Designing a minibinder against a bacterial HEPN domain-containing protein

This site poses a problem of mixed chemistry. Its largely helical surface sets aromatic and aliphatic side chains among charged ones, so a binder must cover greasy patches without stranding polar groups. All structures and binding effects described here are inferred by computation, not observed in experiments.

Target sequence: MREVPLEEAGWMLARVWLTAMEQAARDFHGTRPWKFCNRAYEYATEEFLRVLEDEYGLRARKGNSIKEAVESYIELGVKAGLFKDASQFELKEVRPSKLEVKVALCPYVESCKDLLEKGFTLRDLTCPRIGCFRAAVKLLANIDCHSIVTGLRLGEGCEGVIERV

Starting binder: HSSSSSEDAQQLLSLFERFLASGNEEDAKELRALIRKMLREAIREARENGEDSEESSYMAEVLFNMRGFVKAFAEFLHHHH

Predicted complex (target, then binder):
Amino acid sequence: MREVPLEEAGWMLARVWLTAMEQAARDFHGTRPWKFCNRAYEYATEEFLRVLEDEYGLRARKGNSIKEAVESYIELGVKAGLFKDASQFELKEVRPSKLEVKVALCPYVESCKDLLEKGFTLRDLTCPRIGCFRAAVKLLANIDCHSIVTGLRLGEGCEGVIERV
Amino acid sequence: HSSSSSEDAQQLLSLFERFLASGNEEDAKELRALIRKMLREAIREARENGEDSEESSYMAEVLFNMRGFVKAFAEFLHHHH
């Protein structure tokens, strides 16, 4: 069995994990996998906020809007070293209840490609980046939203919407 | 512990496949423990070496998401609590 070098491990884990999660969600939830995946992203975001505060003294500020909550989450990720800088995320507030998001760099693009080849549609994808932004809005602003992937540029990034329910 | 990072990644993939097949709490606990160990290393590396490597940053992000998945999947299997 081939050893996976450290430089490749993160990309391989992203591809394997996301592909497996989306397939498992479809297998367990049929045609509506979003409830399960949204729950997973909420847990991931809770852990993100908790660990960074408890172990690194980094706390996200609360927000009063969808955009403010996403900005706070991004700022925290940048401070923690998980995002190189905020410019990879473009946020356009179409209205207070609807945020358009562009992600320029995405470690999950190969997984998304695999899923599309397996017959998933763009609407089936739950994108960890946009999905965790939705979770951050719930946790930091107490606003219930849904999120939808609206575009995928393979090899680069993705586009989506976060909109108040 | 840099050589252990490659071994940890291999072990993580193996445990992940086992957890998906079994769904049992013992596998979930072992998987969560390994993810936490790897997460601490990835965050440290991302914060120390982030200028020239996106790998550690992506690793940390993926590991947070993997922990969320493991918890949601375990909860789903026990959804009648």

The binder has 81 residues in three helices, with helix 3 making most of the contacts. Each round tests swaps on the current lead, initially this starting design.

1. What happens with A9T in helix 1 and E61R in helix 3? The design is predicted to bind much more weakly. The binder's Glu61 forms a salt bridge with target Arg129 and a hydrogen bond with Tyr108. Arginine loses both, turning to target Leu82 and Phe83 while its positive charge stays near Arg129. Position 9 only grazes the target either way, so repulsion is the likelier cause, though the swaps are not separated. Both are dropped.

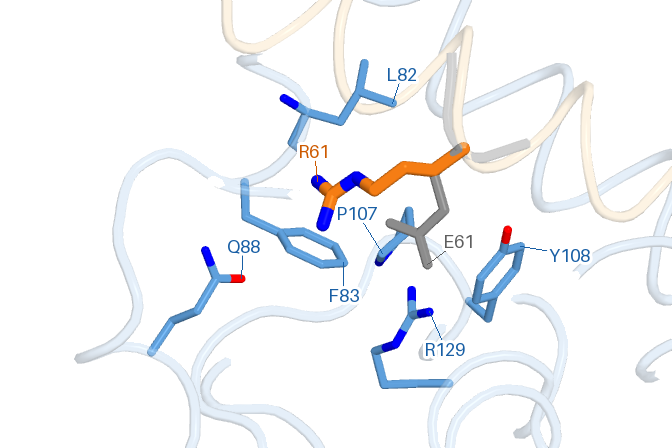
E61R near target Leu82, Phe83, Tyr108 and Arg129, with the old side chain gray, the new one orange and target residues blue. Throughout, dashed lines are the polar contacts of just the one model drawn; the text goes by what most predictions agree on, which may be fewer bonds.

2. How does V62I, in helix 3, fare? It underperforms in silico and is discarded. The binder's Val62 nestles against target Leu13, Ala14 and Tyr108. Isoleucine keeps these and adds Gly10, so its extra carbon may crowd a space that valine already fills.

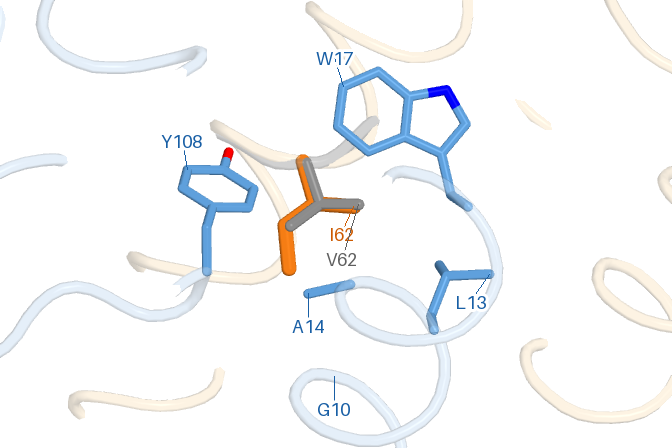
V62I with target Gly10, Leu13, Ala14 and Tyr108.

3. What about S57A with Y58V, early in helix 3? The pair is predicted to bind more tightly and becomes the current lead. Binder Ala57 gives up serine's hydrogen bond to the backbone of target Gly81 but stays against Leu82. Binder Val58 keeps tyrosine's contacts with target Trp11 and Pro107 and adds Gly10, while binder Glu54 also reaches Trp11. Compact nonpolar groups may seat the helix better, but neither swap can be credited alone.

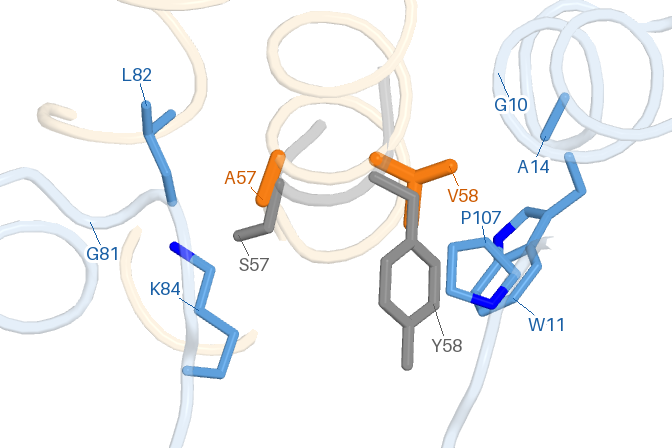
S57A and Y58V with target Gly10, Trp11, Gly81, Leu82 and Pro107.

4. What follows from A57F and F73I, both in helix 3? Predicted binding is far weaker, and neither is kept. Where binder Ala57 meets only target Leu82, phenylalanine spreads across the loop from Gly81 to Lys84. Binder Ile73 retains target Phe36 but trades Phe28 for Met21. Crowding at the loop, losing Phe28, or both could be responsible.

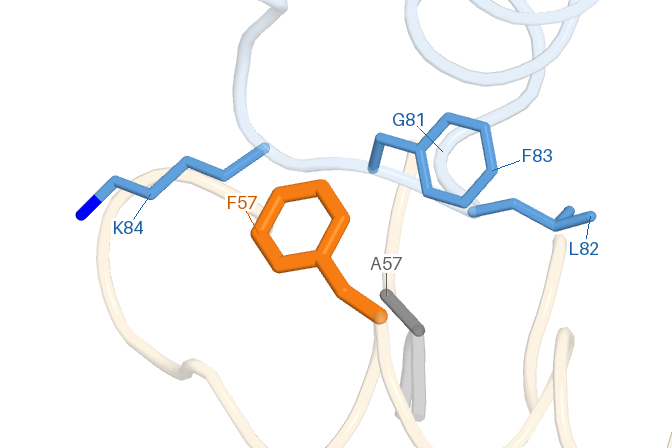
A57F with target Gly81, Leu82, Phe83 and Lys84.

5. Does S6N, in helix 1, make a difference? The design performs about the same in silico, so serine stays. The binder's Ser6 touches target Leu6 and hydrogen-bonds to the Val4 backbone, whereas asparagine merely brushes Ala9. These peripheral contacts apparently contribute little.

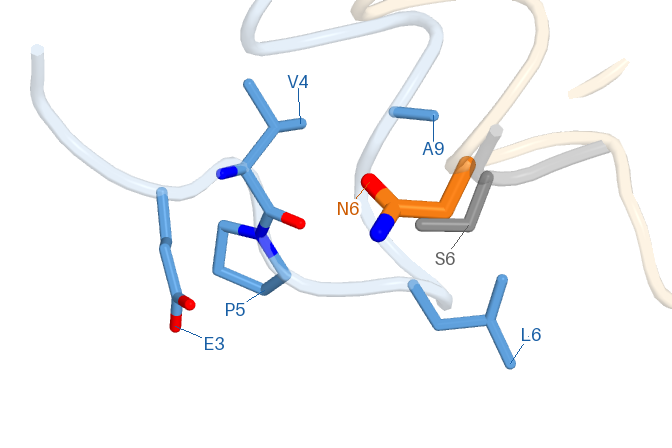
S6N with target Val4, Leu6 and Ala9.

6. How do I43Y in helix 2 and F64Y in helix 3 work out? They underperform heavily in silico and are set aside. Binder Tyr43 keeps isoleucine's contact with target Tyr56 and adds Leu52 and Ala80. The binder's Phe64 lies among target Glu47, Phe48, Val51 and Leu82, but tyrosine retains only Phe48. A hydroxyl may fit poorly in this mostly greasy pocket, although the bulk at 43 could also hurt.

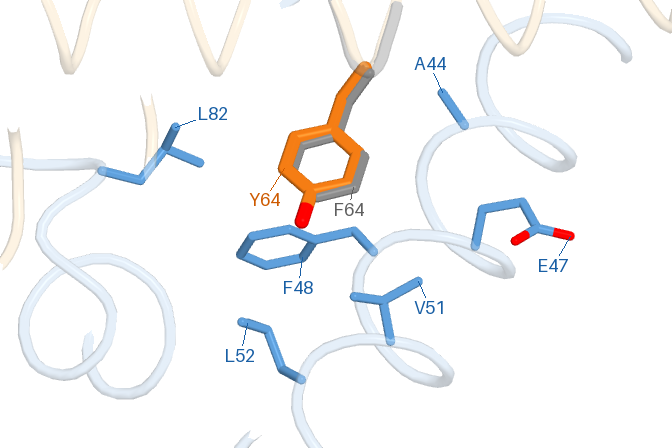
F64Y with target Glu47, Phe48, Val51 and Leu82.

7. What does E61D do in helix 3? Predicted binding is essentially unchanged, and the current lead stands. Like glutamate, the binder's aspartate forms a salt bridge with target Arg129 and hydrogen-bonds to Tyr108. The negative charge seems to matter more than the length of the side chain carrying it.

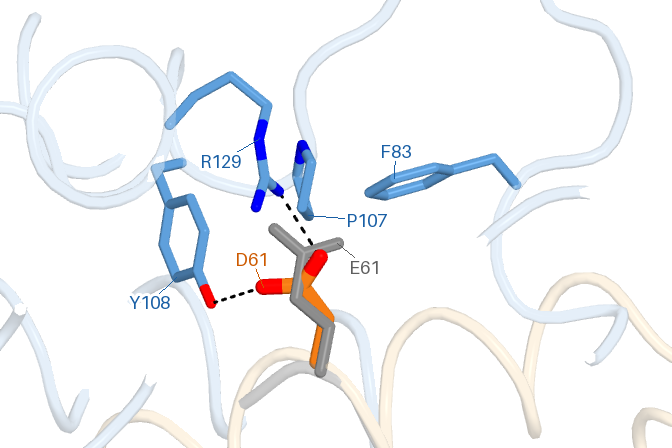
E61D with target Tyr108 and Arg129.

8. And if F64Y is paired with E75N, also in helix 3? This design is predicted to bind far more weakly and is dropped. Binder Tyr64 keeps target Phe48, gains Ala44 and hydrogen-bonds to the target's Tyr73, yet again loses Glu47, Val51 and Leu82. Binder Asn75 preserves glutamate's hydrogen bond to target Tyr43 but lies less closely against it. Two large setbacks cast suspicion on Tyr64, though it is never tested alone.

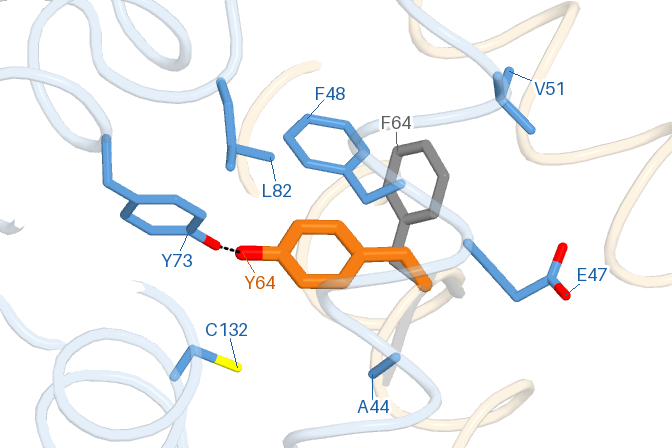
F64Y with target Ala44, Glu47, Phe48, Val51, Tyr73 and Leu82.

9. What comes of H1S at the N-terminus and F16M in helix 1? The result is roughly level in silico, and neither is adopted. Binder position 1 has no lasting contact in either form. Binder Met16 stays on target Trp17, as phenylalanine does, and exchanges Ala20 for Met21, suggesting that a flexible nonpolar chain can replace the ring.

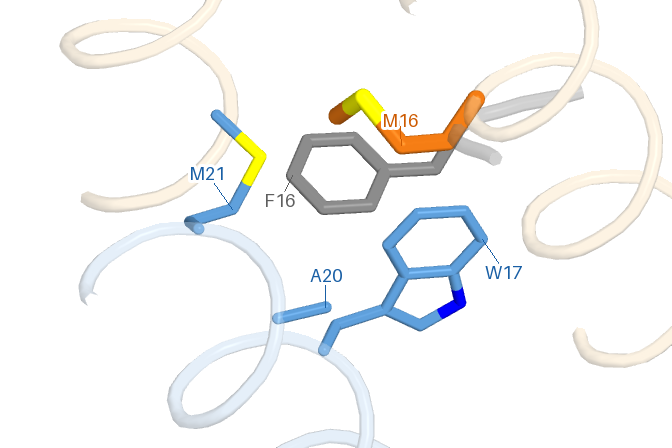
F16M with target Trp17, Ala20 and Met21.

10. Do S5Q in helix 1 and E55H in helix 3 shift the outcome? The pair is predicted to bind about as tightly as the current lead, which remains. The binder's Glu55 runs along target Glu7 to Trp11, hydrogen-bonding to the Ala9 and Gly10 backbone, while histidine touches just Leu6 and Glu7. Binder Gln5 meets target Leu6 more fully than serine does. Either that compensates, or the lost bonds are worth little.

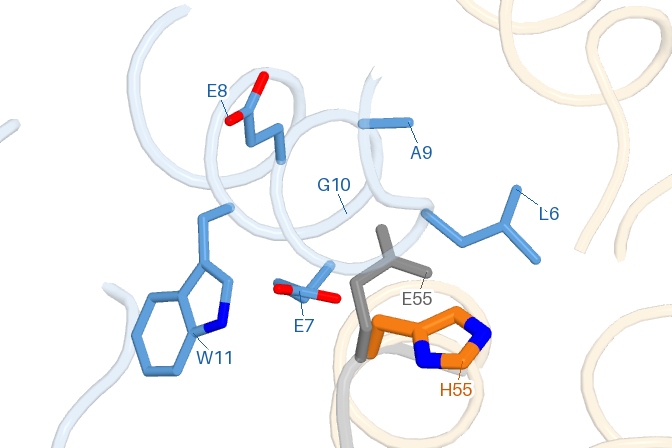
E55H with target Leu6, Glu7, Ala9, Gly10 and Trp11.

11. How do the helix 3 neighbors A60I and E61Y perform? They underperform by a wide margin in silico and are not kept. Binder Ile60 rests on target Leu82, as alanine does. Binder Tyr61 touches target Leu82, Phe83, Tyr108 and Arg129 and hydrogen-bonds to the Pro128 and Arg129 backbone, but forfeits glutamate's salt bridge and its bond to Tyr108. Broader contact probably cannot replace the charge, though Ile60 may share the blame.

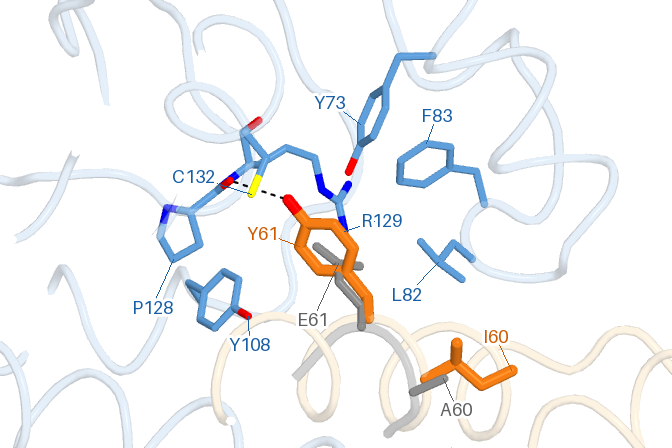
A60I and E61Y with target Leu82, Phe83, Tyr108, Pro128 and Arg129.

12. What about G50P, in the loop before helix 3, with K71N within that helix? Predicted binding holds about steady, and both are left behind. Binder Pro50 loses glycine's backbone hydrogen bond to target Lys84, while binder Asn71 leans on target Tyr43 as lysine does. Neither original side of the pair looks essential.

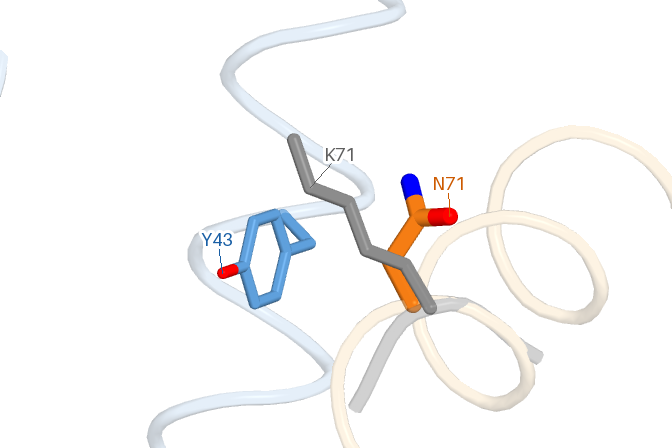
K71N with target Tyr43.

13. What is the effect of F73Q, late in helix 3? It outperforms the current lead in silico and takes its place. The binder's glutamine keeps phenylalanine's contacts with target Phe28 and Phe36 and adds a hydrogen bond to His29, although binder Phe76 slips off Phe28. The gain plausibly comes from a chain that can lie along the rings while offering an amide to histidine, something the earlier isoleucine cannot do.

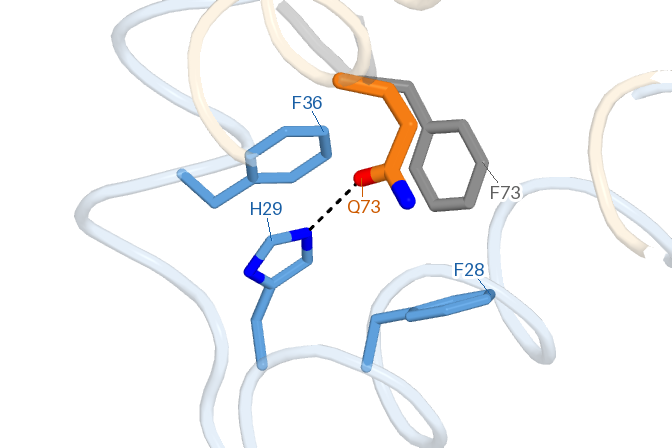
F73Q with target Phe28, His29 and Phe36.

14. How does F76Y, near the end of helix 3, compare? It roughly ties in silico and is not carried forward. The binder's Phe76 touches target His29, and tyrosine adds contact with Phe28 and a hydrogen bond to its backbone. At this edge, the new bond may merely replace one to water.

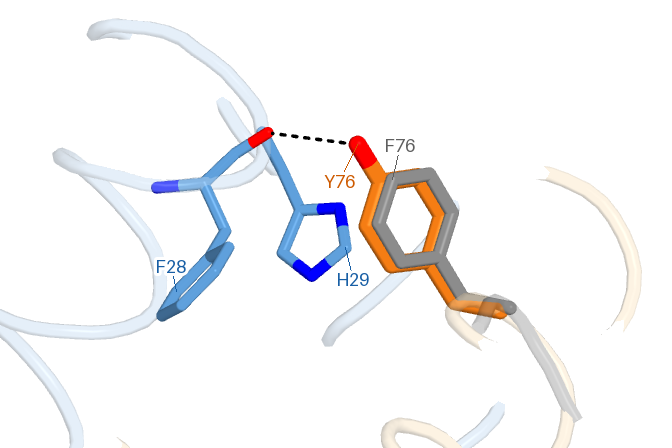
F76Y with target Phe28 and His29.

15. What does D52L bring at the start of helix 3? It is predicted to bind much more weakly, so aspartate stays. The binder's Asp52 has no persistent target contact, and leucine only skims target Gly81 and Leu82. However, binder Ala46 and Ser53 lose their hydrogen bonds to target Lys84, and binder Ile43 gains contacts with target Val51 and Glu55. The harm looks indirect, perhaps because aspartate stabilizes the helix's beginning and so positions its neighbors.

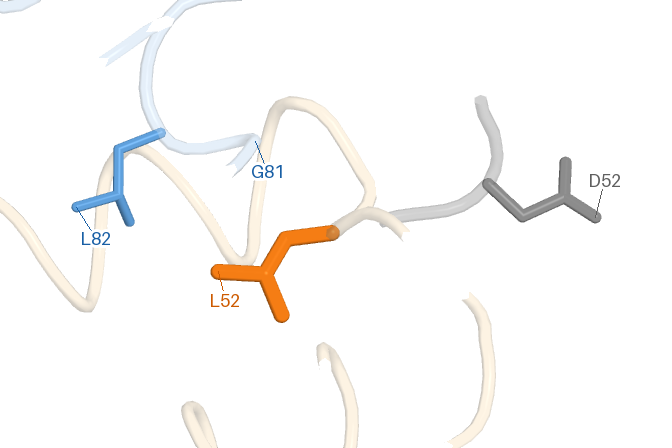
D52L with target Gly81 and Leu82, the old binder overlaid on the new pose.

The best design overall comes from round 13 and carries S57A, Y58V and F73Q. It is predicted to bind more tightly than the starting binder, with a confidently modelled interface.

Final binder: HSSSSSEDAQQLLSLFERFLASGNEEDAKELRALIRKMLREAIREARENGEDSEESAVMAEVLFNMRGFVKAQAEFLHHHH

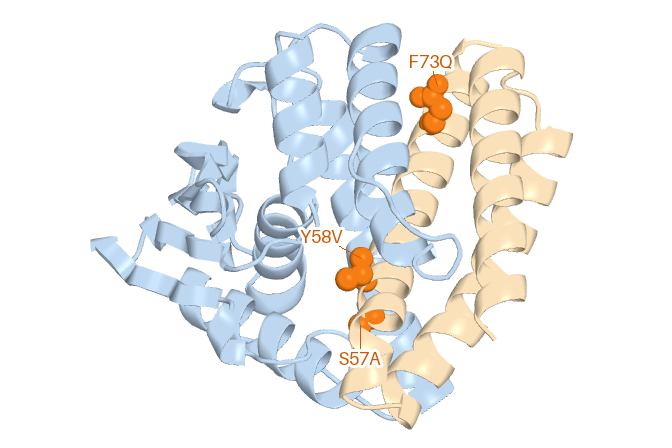
The final complex, with the target pale blue, the binder pale orange and side chains that differ from the start as orange spheres.

For this target, the predictions favor an interface carried by binder helix 3. Position 61 suits an acid, glutamate or aspartate, facing target Arg129 and Tyr108. Position 62 suits valine against target Leu13 and Ala14, and position 64 phenylalanine beside target Phe48 and Val51. Compact nonpolar residues do well together at 57 and 58, next to target Leu82 and Trp11, while glutamine at 73 serves both the target's aromatic rings and His29. Binder positions 6 and 76 tolerate the similar residues tried.

The predictions argue against isoleucine at 62 and leucine in place of Asp52. On the less direct evidence of paired swaps, they also disfavor removing the acid at 61, adding a hydroxyl at 64 and placing a bulky ring at 57.